Shaping a nanobody against an antibiotic biosynthesis monooxygenase

The target is an antibiotic biosynthesis monooxygenase from Actinomycetes, possibly a single domain of it. The site is a largely helical surface bordered by strands and a loop. The binder is a nanobody of 125 residues.

Target sequence: MSQNPVVVTAVFQFRPDARDRVRDALRAAAARVHEEPGCELYALHEAEDRLVLVEKWASRRALDTHSAATAVRDLHARVDDLLLAPAEVTVLSPVPSGRPDRGAL

Starting nanobody: QVQLVESGGGSVQAGGSLRLSCAASGSVRKIALFGWFRQAPGKEREGVAALRAWYGLTYYANSVKGRFTVSLDNAKNTVYLQMNSLKPEDTALYYCAAAFPASLEPLEESSYAYWGQGTQVTVSA

The predicted pose of the binder on its target:
């Protein structure tokens, strides 16, 4: 059975005064998460009212391990009070299409 | 520090559906893992379904895959177990469980520190 990579988007709608603190927390988490087995992408993006992670994991097992790891727990504890609502996390199955370099993460 | 209260149990005929609810109170923001377990008379308690609170990842025992669905309402701190296509073999006392530390074994009883009192589900032929 071939590896089935998994993509995740996580949206952090921060309180108006909390942008920099949420960004700093996410940067700290990213440094740790990049060293986790099976992390292929953990990329932070910023919009006017939210921060967004786009993630790619080599397998469902890699994502399972990540979801139980200390980096995620520490991130949650650090940002919980800084968000307008719980982070919106969506787990996605890739649907590769067209050119490999343009149609898949 | 966490209290869990199950509801929604009852009697139903085979092929029917029930939805169980588990309302969490106390240190609910720290809950990393929710689980549903069941114990039929004379049997050991077994894991049925679990959900990781942060990522929404779900896990199911083979005996319930495709029939049961676990979900979480963060606003109400309530986890649900939707049970469809019920069979007499699903008759059991159903327990909600929660854990602060995350575990790689979400369907194992030993992964959980907090437990509800249970709600009875009875499925007649």

Numbering runs sequentially along each chain, without an antibody scheme. All structures and binding changes here are computed, and none is measured in the lab.

At the start, the binder's CDR2 loop makes most of the contacts. Its Trp54 and Tyr55 lie against target residues including Leu63, His66, Val72 and His76, while Arg29 in CDR1 pairs with the target's Asp80 and Ala102 in CDR3 rests on the target's Ala68. Each design is compared with the parent, the best sequence so far, and every substitution is in the binder.

The first design changes Arg52 to Asn in CDR2, and its predicted hold on the target is firmer than the parent's. Both side chains hydrogen bond to the target's Ser67, so a short, neutral amide seems sufficient here. The binder's Pro101 and Leu104 gain contact with the target's Arg73 and Ala68, though its Leu57 leaves the target's Val91. Asn52 is carried forward.

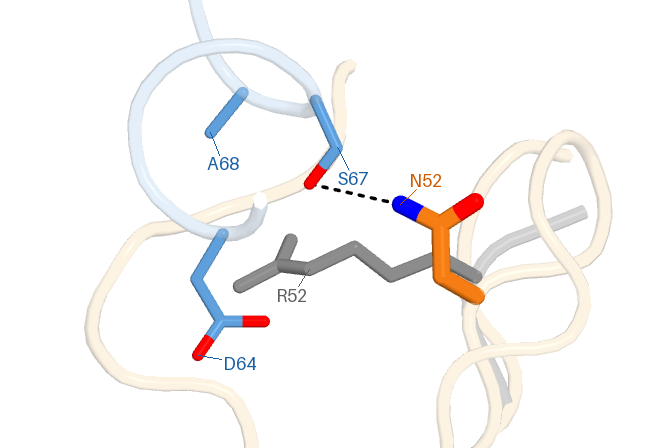
Arg52 to Asn, with the old side chain in gray, the new one in orange and the target's Asp64, Ser67 and Ala68 in blue. Each close-up shows one of several predicted models, with close polar atoms joined by dashes; only those that persist from model to model count as bonds in the text.

Changing Thr58 to Gln in CDR2 and Leu104 to Trp in CDR3 gives a far worse predicted binder. Position 58 bonds to the target's Arg60 through its backbone, and Gln preserves that. Leu104 lies against the target's Thr65 and Ala68, whereas Trp keeps only Thr65, perhaps because its broad ring fits poorly. The parent stays.

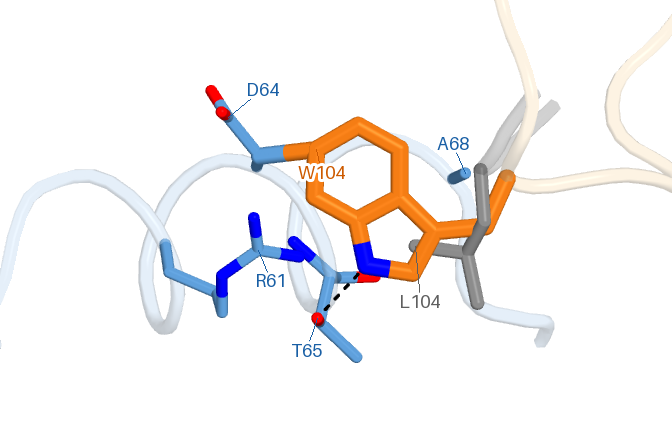
Leu104 to Trp, with the target's Arg61, Asp64, Thr65 and Ala68.

With Pro101 to Glu and Ala102 to Gly, both in CDR3, the design is expected to bind more tightly. Glu keeps proline's contact with the target's Arg73 and adds a salt bridge to it. Gly gives up alanine's packing on the target's Ala68 and only grazes that residue and Ser67. The charge pair is a plausible explanation, but neither substitution is tested alone. Both enter the parent.

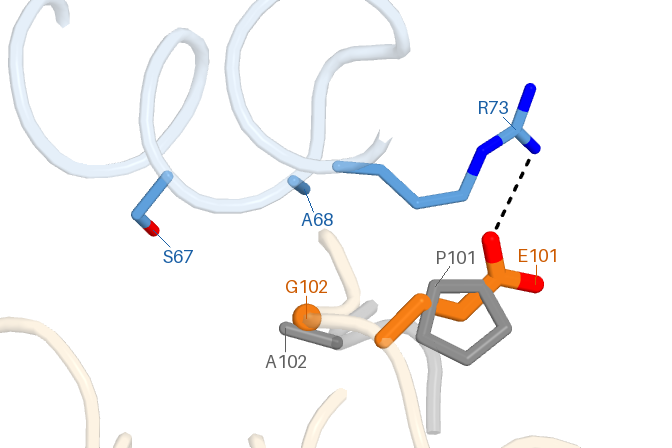
Pro101 to Glu and Ala102 to Gly, with the target's Ser67, Ala68 and Arg73.

Next come Tyr59 to Leu in CDR2, and Ser103 to Tyr and Leu104 to Val in CDR3. The modelled hold is much looser. Leu cannot supply the hydrogen bond that Tyr59 makes to the target's Asp64, and it loses the packing too. The shorter Val lets go of the target's Thr65 and Ala68. Tyr103 settles on Ala68, apparently too little compensation, and the design is dropped.

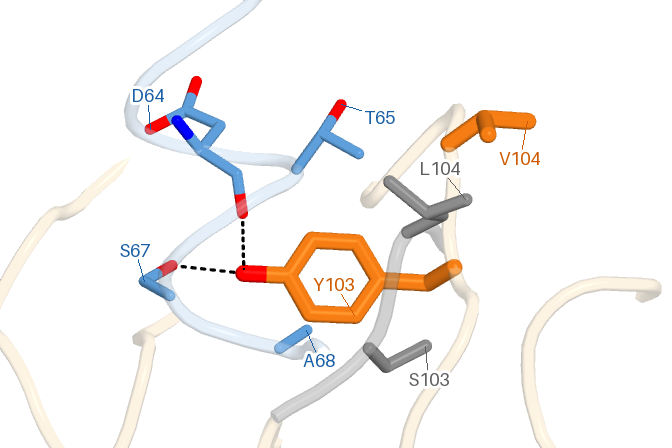
Ser103 to Tyr and Leu104 to Val, with the target's Asp64, Thr65, Ser67 and Ala68.

Leu57 to Tyr in CDR2, together with Ser103 to Phe, yields a much poorer binder by prediction. In the parent, Leu57 rests against the target's Arg60 and Leu63, and Ser103 just brushes its Ala68. The variant has no reliable placement, so its contacts cannot explain the result.

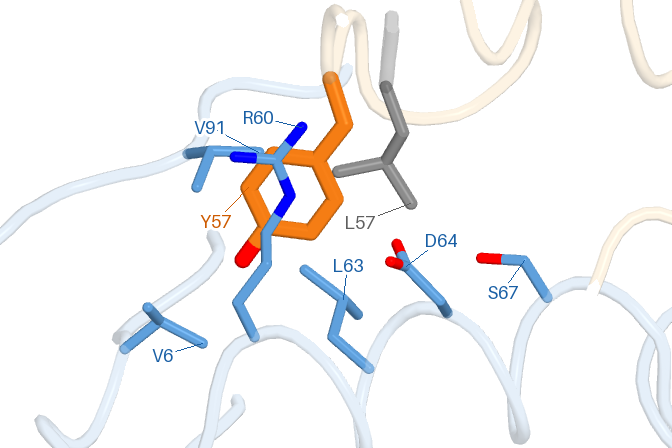
Leu57 to Tyr, with target residues including Arg60, Leu63, Asp64 and Val91.

A design with Trp54 to Gln and Thr58 to Gln is expected to bind far less tightly. Trp54 spreads across the target's Val72, Arg73 and His76, while Gln reaches only His76. Position 58 again keeps its backbone bond. The lost aromatic surface is a likely cost, although Gln58 has now appeared in two weaker predictions and may contribute.

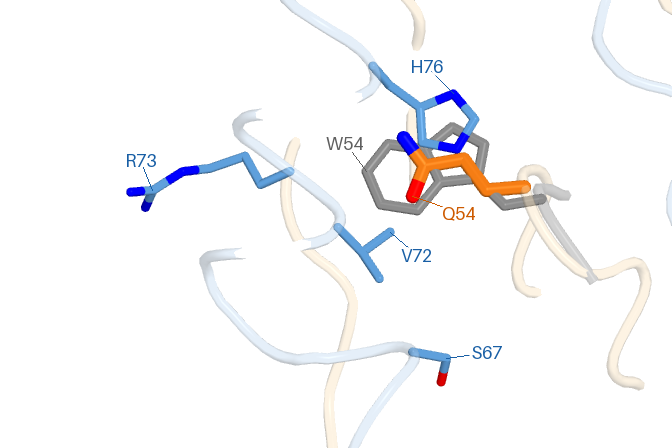
Trp54 to Gln, with the target's Ser67, Val72, Arg73 and His76.

Arg29 to Lys, Tyr55 to Phe and Leu104 to Phe together loosen the predicted hold. Lys keeps the charge but loses arginine's hydrogen bond to the backbone of the target's Asp80. Phe55 retains most of tyrosine's packing, yet it leaves the target's Val8 and, lacking a hydroxyl, makes no hydrogen bond to His66. Phe104 touches the same residues as Leu. The lost polar contacts may account for the decline, and the parent stands.

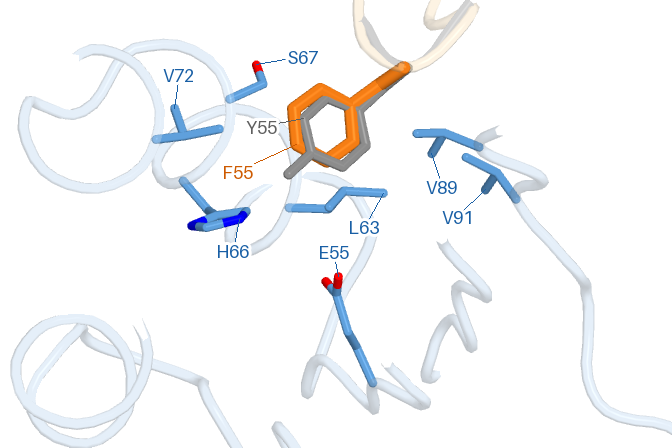
Tyr55 to Phe, with target residues including Leu63, His66, Ser67, Val72 and Val89.

Leu57 to Asp, on its own, makes a far worse predicted binder, and no dependable pose emerges. Leucine had covered the target's Arg60 and Leu63. A carboxylate might seem a good partner for the arginine, but it would also sit beside nonpolar Leu63 and near acidic Asp64, which probably makes it unsuitable.

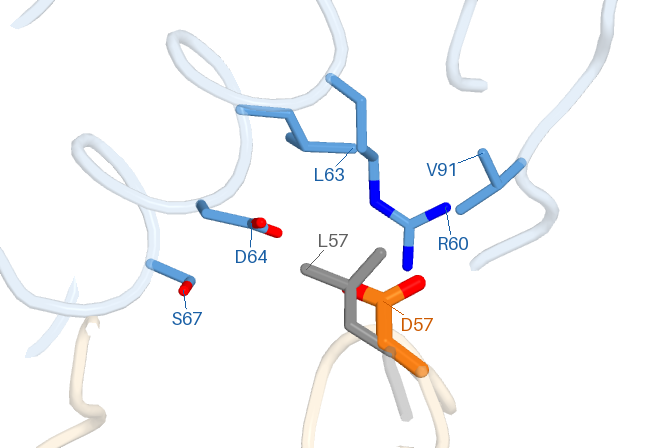
Leu57 to Asp, with the target's Arg60, Leu63, Asp64, Ser67 and Val91.

With Arg29 to Ile, Tyr59 to His and Gly102 to Val, binding is expected to be much weaker. Ile29 loses the bond to the target's Asp80 and finds no lasting partner. His59 only skims the target's Arg60 and Asp64, without tyrosine's hydrogen bond. Val102 adds packing on the target's Ser67 and Ala68, but that does not rescue the design.

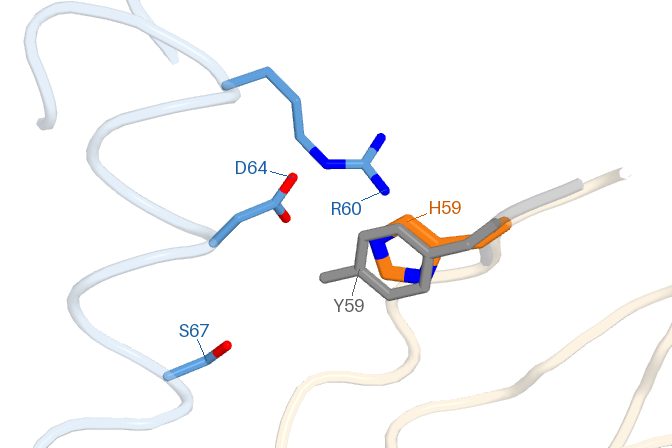
Tyr59 to His, with the target's Arg60, Asp64 and Ser67.

Tyr59 to Asn, Gly102 to Gln and Ser103 to Gln leave the computed hold far looser. Asn can form hydrogen bonds but seems too short to reach the target's Asp64 as tyrosine does. Gln102 lies against the target's Ser67 and Ala68, and Gln103, like serine, scarcely meets Ala68. The parent is unchanged.

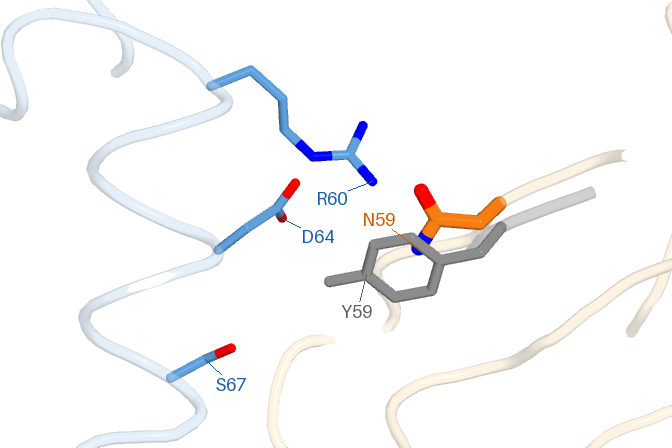
Tyr59 to Asn, with the target's Arg60, Asp64 and Ser67.

Combining Arg29 to Ile, Leu57 to Trp and Thr58 to His gives a better predicted binder. This time Ile29 lies against the target's His76 and Ala77, while its neighbours Val28 and Lys30 engage the target's Asp81 and Asp80. Trp57 extends leucine's coverage of the target's Arg60 and Leu63 to Asp64. His58 gives up the backbone bond to Arg60, and the binder's Tyr55 sheds some packing. The added nonpolar surface may outweigh these losses, and all three substitutions are carried forward.

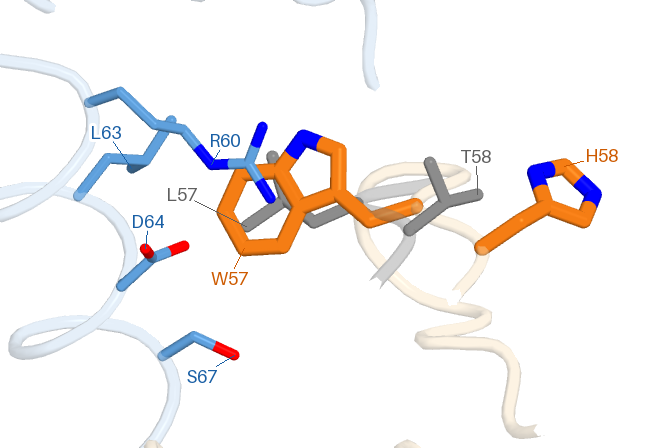
Leu57 to Trp and Thr58 to His, with the target's Arg60, Leu63, Asp64 and Ser67.

Reverting Ile29 to Arg and Trp57 to Leu, while keeping His58, is expected to weaken binding. Arg29 leaves the target's His76 and Ala77 and hardly reaches Asp80, and Leu57 no longer covers the target's Asp64. Tyr55 recovers its earlier packing, to no net benefit. The pair Ile29 and Trp57 therefore appears to matter, though their shares cannot be separated, and both stay.

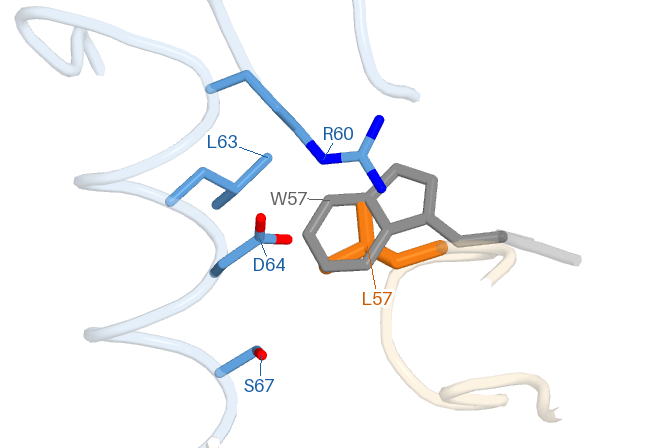
Trp57 to Leu, with the target's Arg60, Leu63, Asp64 and Ser67.

Trp57 to Phe, Gly102 to Thr and Leu104 to Ile produce a much looser modelled hold. Phe touches the same target residues as Trp. In the current parent, Gly102 bonds backbone to backbone with the target's Ser67, and Leu104 lies on the target's Arg61 and Asp64. Thr102 still bonds to Ser67 and adds contacts with Ala68 and Arg73, while Ile104 moves to Ala68. Further off, the binder's Val28 and Ile29 lose their packing, which suggests an unfavorable shift of the whole nanobody.

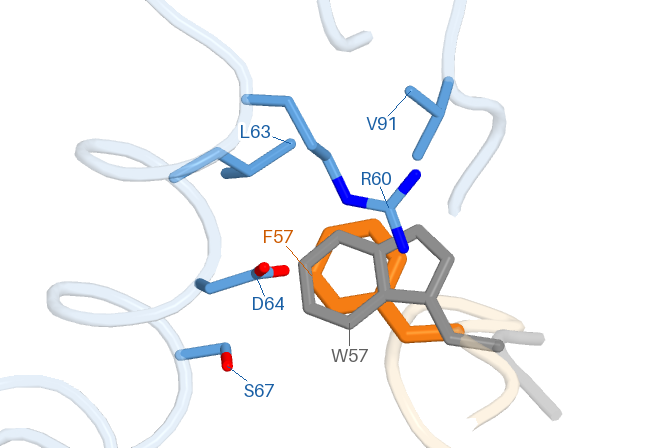
Trp57 to Phe, with the target's Arg60, Leu63, Asp64, Ser67 and Val91.

Lys30 to Arg in CDR1, Tyr59 to Arg and Gly102 to Val make a far poorer predicted binder. Arg30 loses the backbone bond to the target's Asp80, and Arg59 lacks even the light contact tyrosine has in this parent. Val102 trades glycine's backbone bond for packing on the target's Ser67 and Ala68. The binder's Ile29 slips from the target's His76 and Ala77 to Pro86, and the design is set aside.

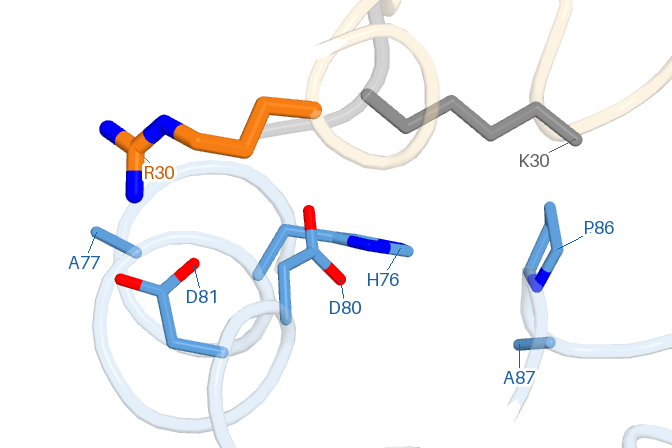
Lys30 to Arg, with target residues including Ala77, Asp80, Asp81 and Pro86.

A design carrying Leu33 to Met in CDR1, Trp57 to Leu and Gly102 to Ala is expected to bind much less tightly. Position 33 has no steady contact either way. Leu57 keeps only the target's Leu63, and Ala102 rests on the target's Ala68 without the bond to Ser67. The binder's Val28 and Ile29 again lose their packing. Even a methyl group at 102 may hinder the backbone's close approach, though it is not isolated here.

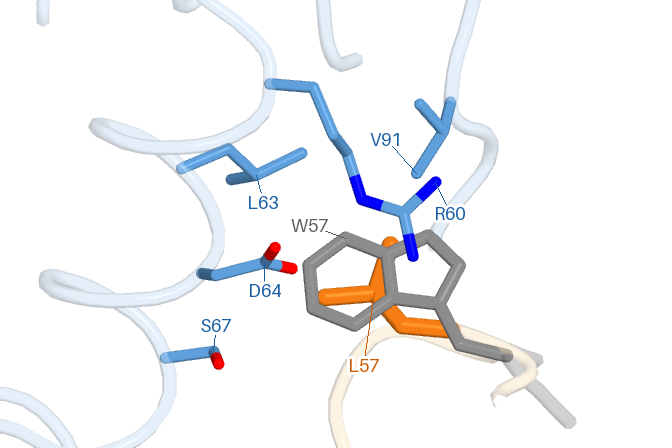
Trp57 to Leu, with the target's Arg60, Leu63, Asp64, Ser67 and Val91.

With Glu101 to Arg and Gly102 to Asp, the predicted hold is far looser, and the variant cannot be placed with confidence. Judging from the parent's pose, Arg101 would bring a positive charge up to the target's Arg73, and Asp102 would add a charged side chain where the backbone meets the target's Ser67. Either could be costly.

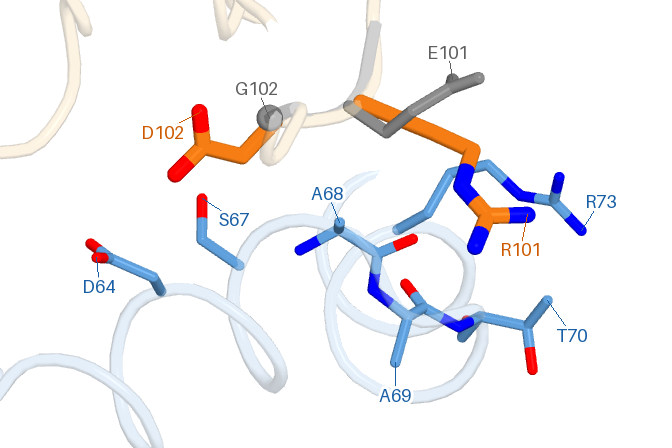
Gly102 to Asp and Glu101 to Arg, laid onto the parent's pose, with target residues including Ser67, Ala68 and Arg73.

Val28 to Arg in CDR1 and Leu104 to Val give a much worse computed binder. Arg28 replaces valine's packing on the target's Asp81 with a salt bridge. Val104 keeps the target's Asp64 but loses Arg61, and the binder's Ile29 comes off the target's His76. A new charge pair does not guarantee a gain, especially when packing is lost alongside it.

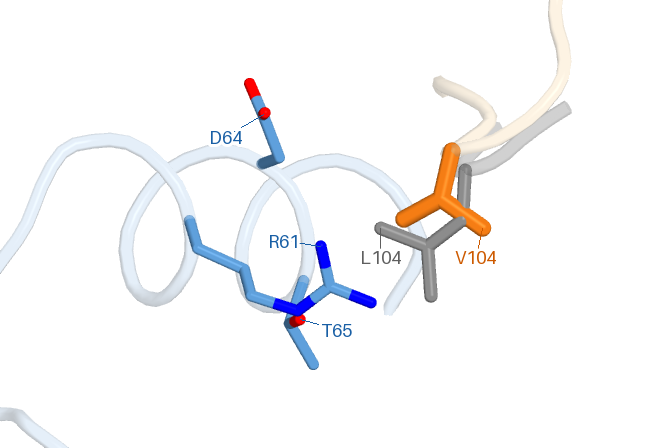
Leu104 to Val, with the target's Arg61, Asp64 and Thr65.

Ile29 to Val, Ser103 to Asn and Leu104 to His are expected to weaken binding greatly. They shorten the side chain on the target's His76 and Ala77, enlarge one that only brushes its Ala68, and make the one on its Arg61 and Asp64 more polar. No trustworthy pose results, so the cause remains uncertain.

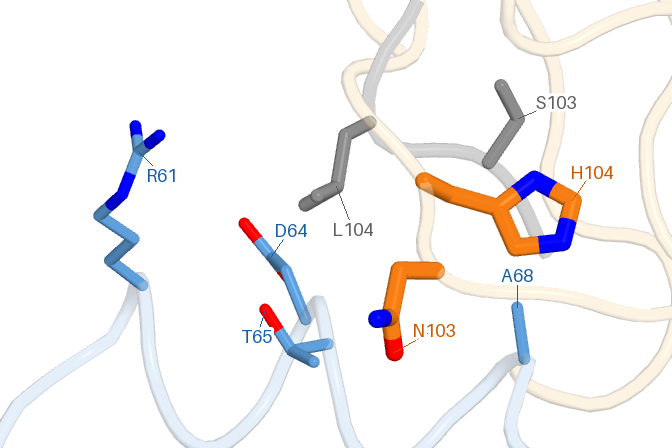
Leu104 to His and Ser103 to Asn, with the target's Arg61, Asp64, Thr65 and Ala68.

The best design overall is the one that introduced Ile29, Trp57 and His58 on top of Asn52, Glu101 and Gly102. It is predicted to bind far better than the starting nanobody, with a confidently modelled interface.

Final nanobody: QVQLVESGGGSVQAGGSLRLSCAASGSVIKIALFGWFRQAPGKEREGVAALNAWYGWHYYANSVKGRFTVSLDNAKNTVYLQMNSLKPEDTALYYCAAAFEGSLEPLEESSYAYWGQGTQVTVSA

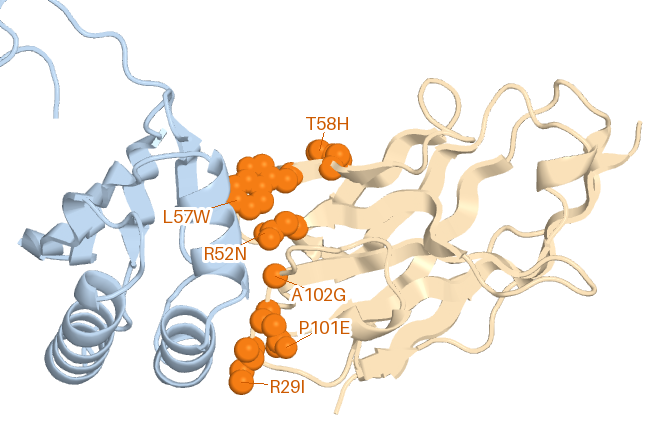
The whole final complex, with the target in pale blue, the binder in pale orange and side chains that differ from the start as orange spheres.

For this target, the predictions favor an aromatic core in CDR2. The binder's Trp54 covers the target's Val72, Arg73 and His76, Tyr55 fills the patch around Leu63, Val89 and Val91 and hydrogen bonds to His66, and Trp57 spans Arg60, Leu63 and Asp64. Beside them, Asn52 supplies a compact, neutral partner for the target's Ser67.

In CDR3 they favor an acidic residue at 101 facing the target's Arg73, glycine at 102 for a backbone bond to Ser67, and leucine at 104 against Arg61 and Asp64. In CDR1 they favor nonpolar Val28 and Ile29 on the target's Asp81, His76 and Ala77, with the backbone of Lys30 bonding to Asp80.

They argue against Asp at 57, a positive charge at 101, a side chain at 102, and replacing Trp54, Tyr59, Ser103 or Leu104. Only the first of these warnings rests on a lone substitution, so the others are best read as tendencies of the combinations tried.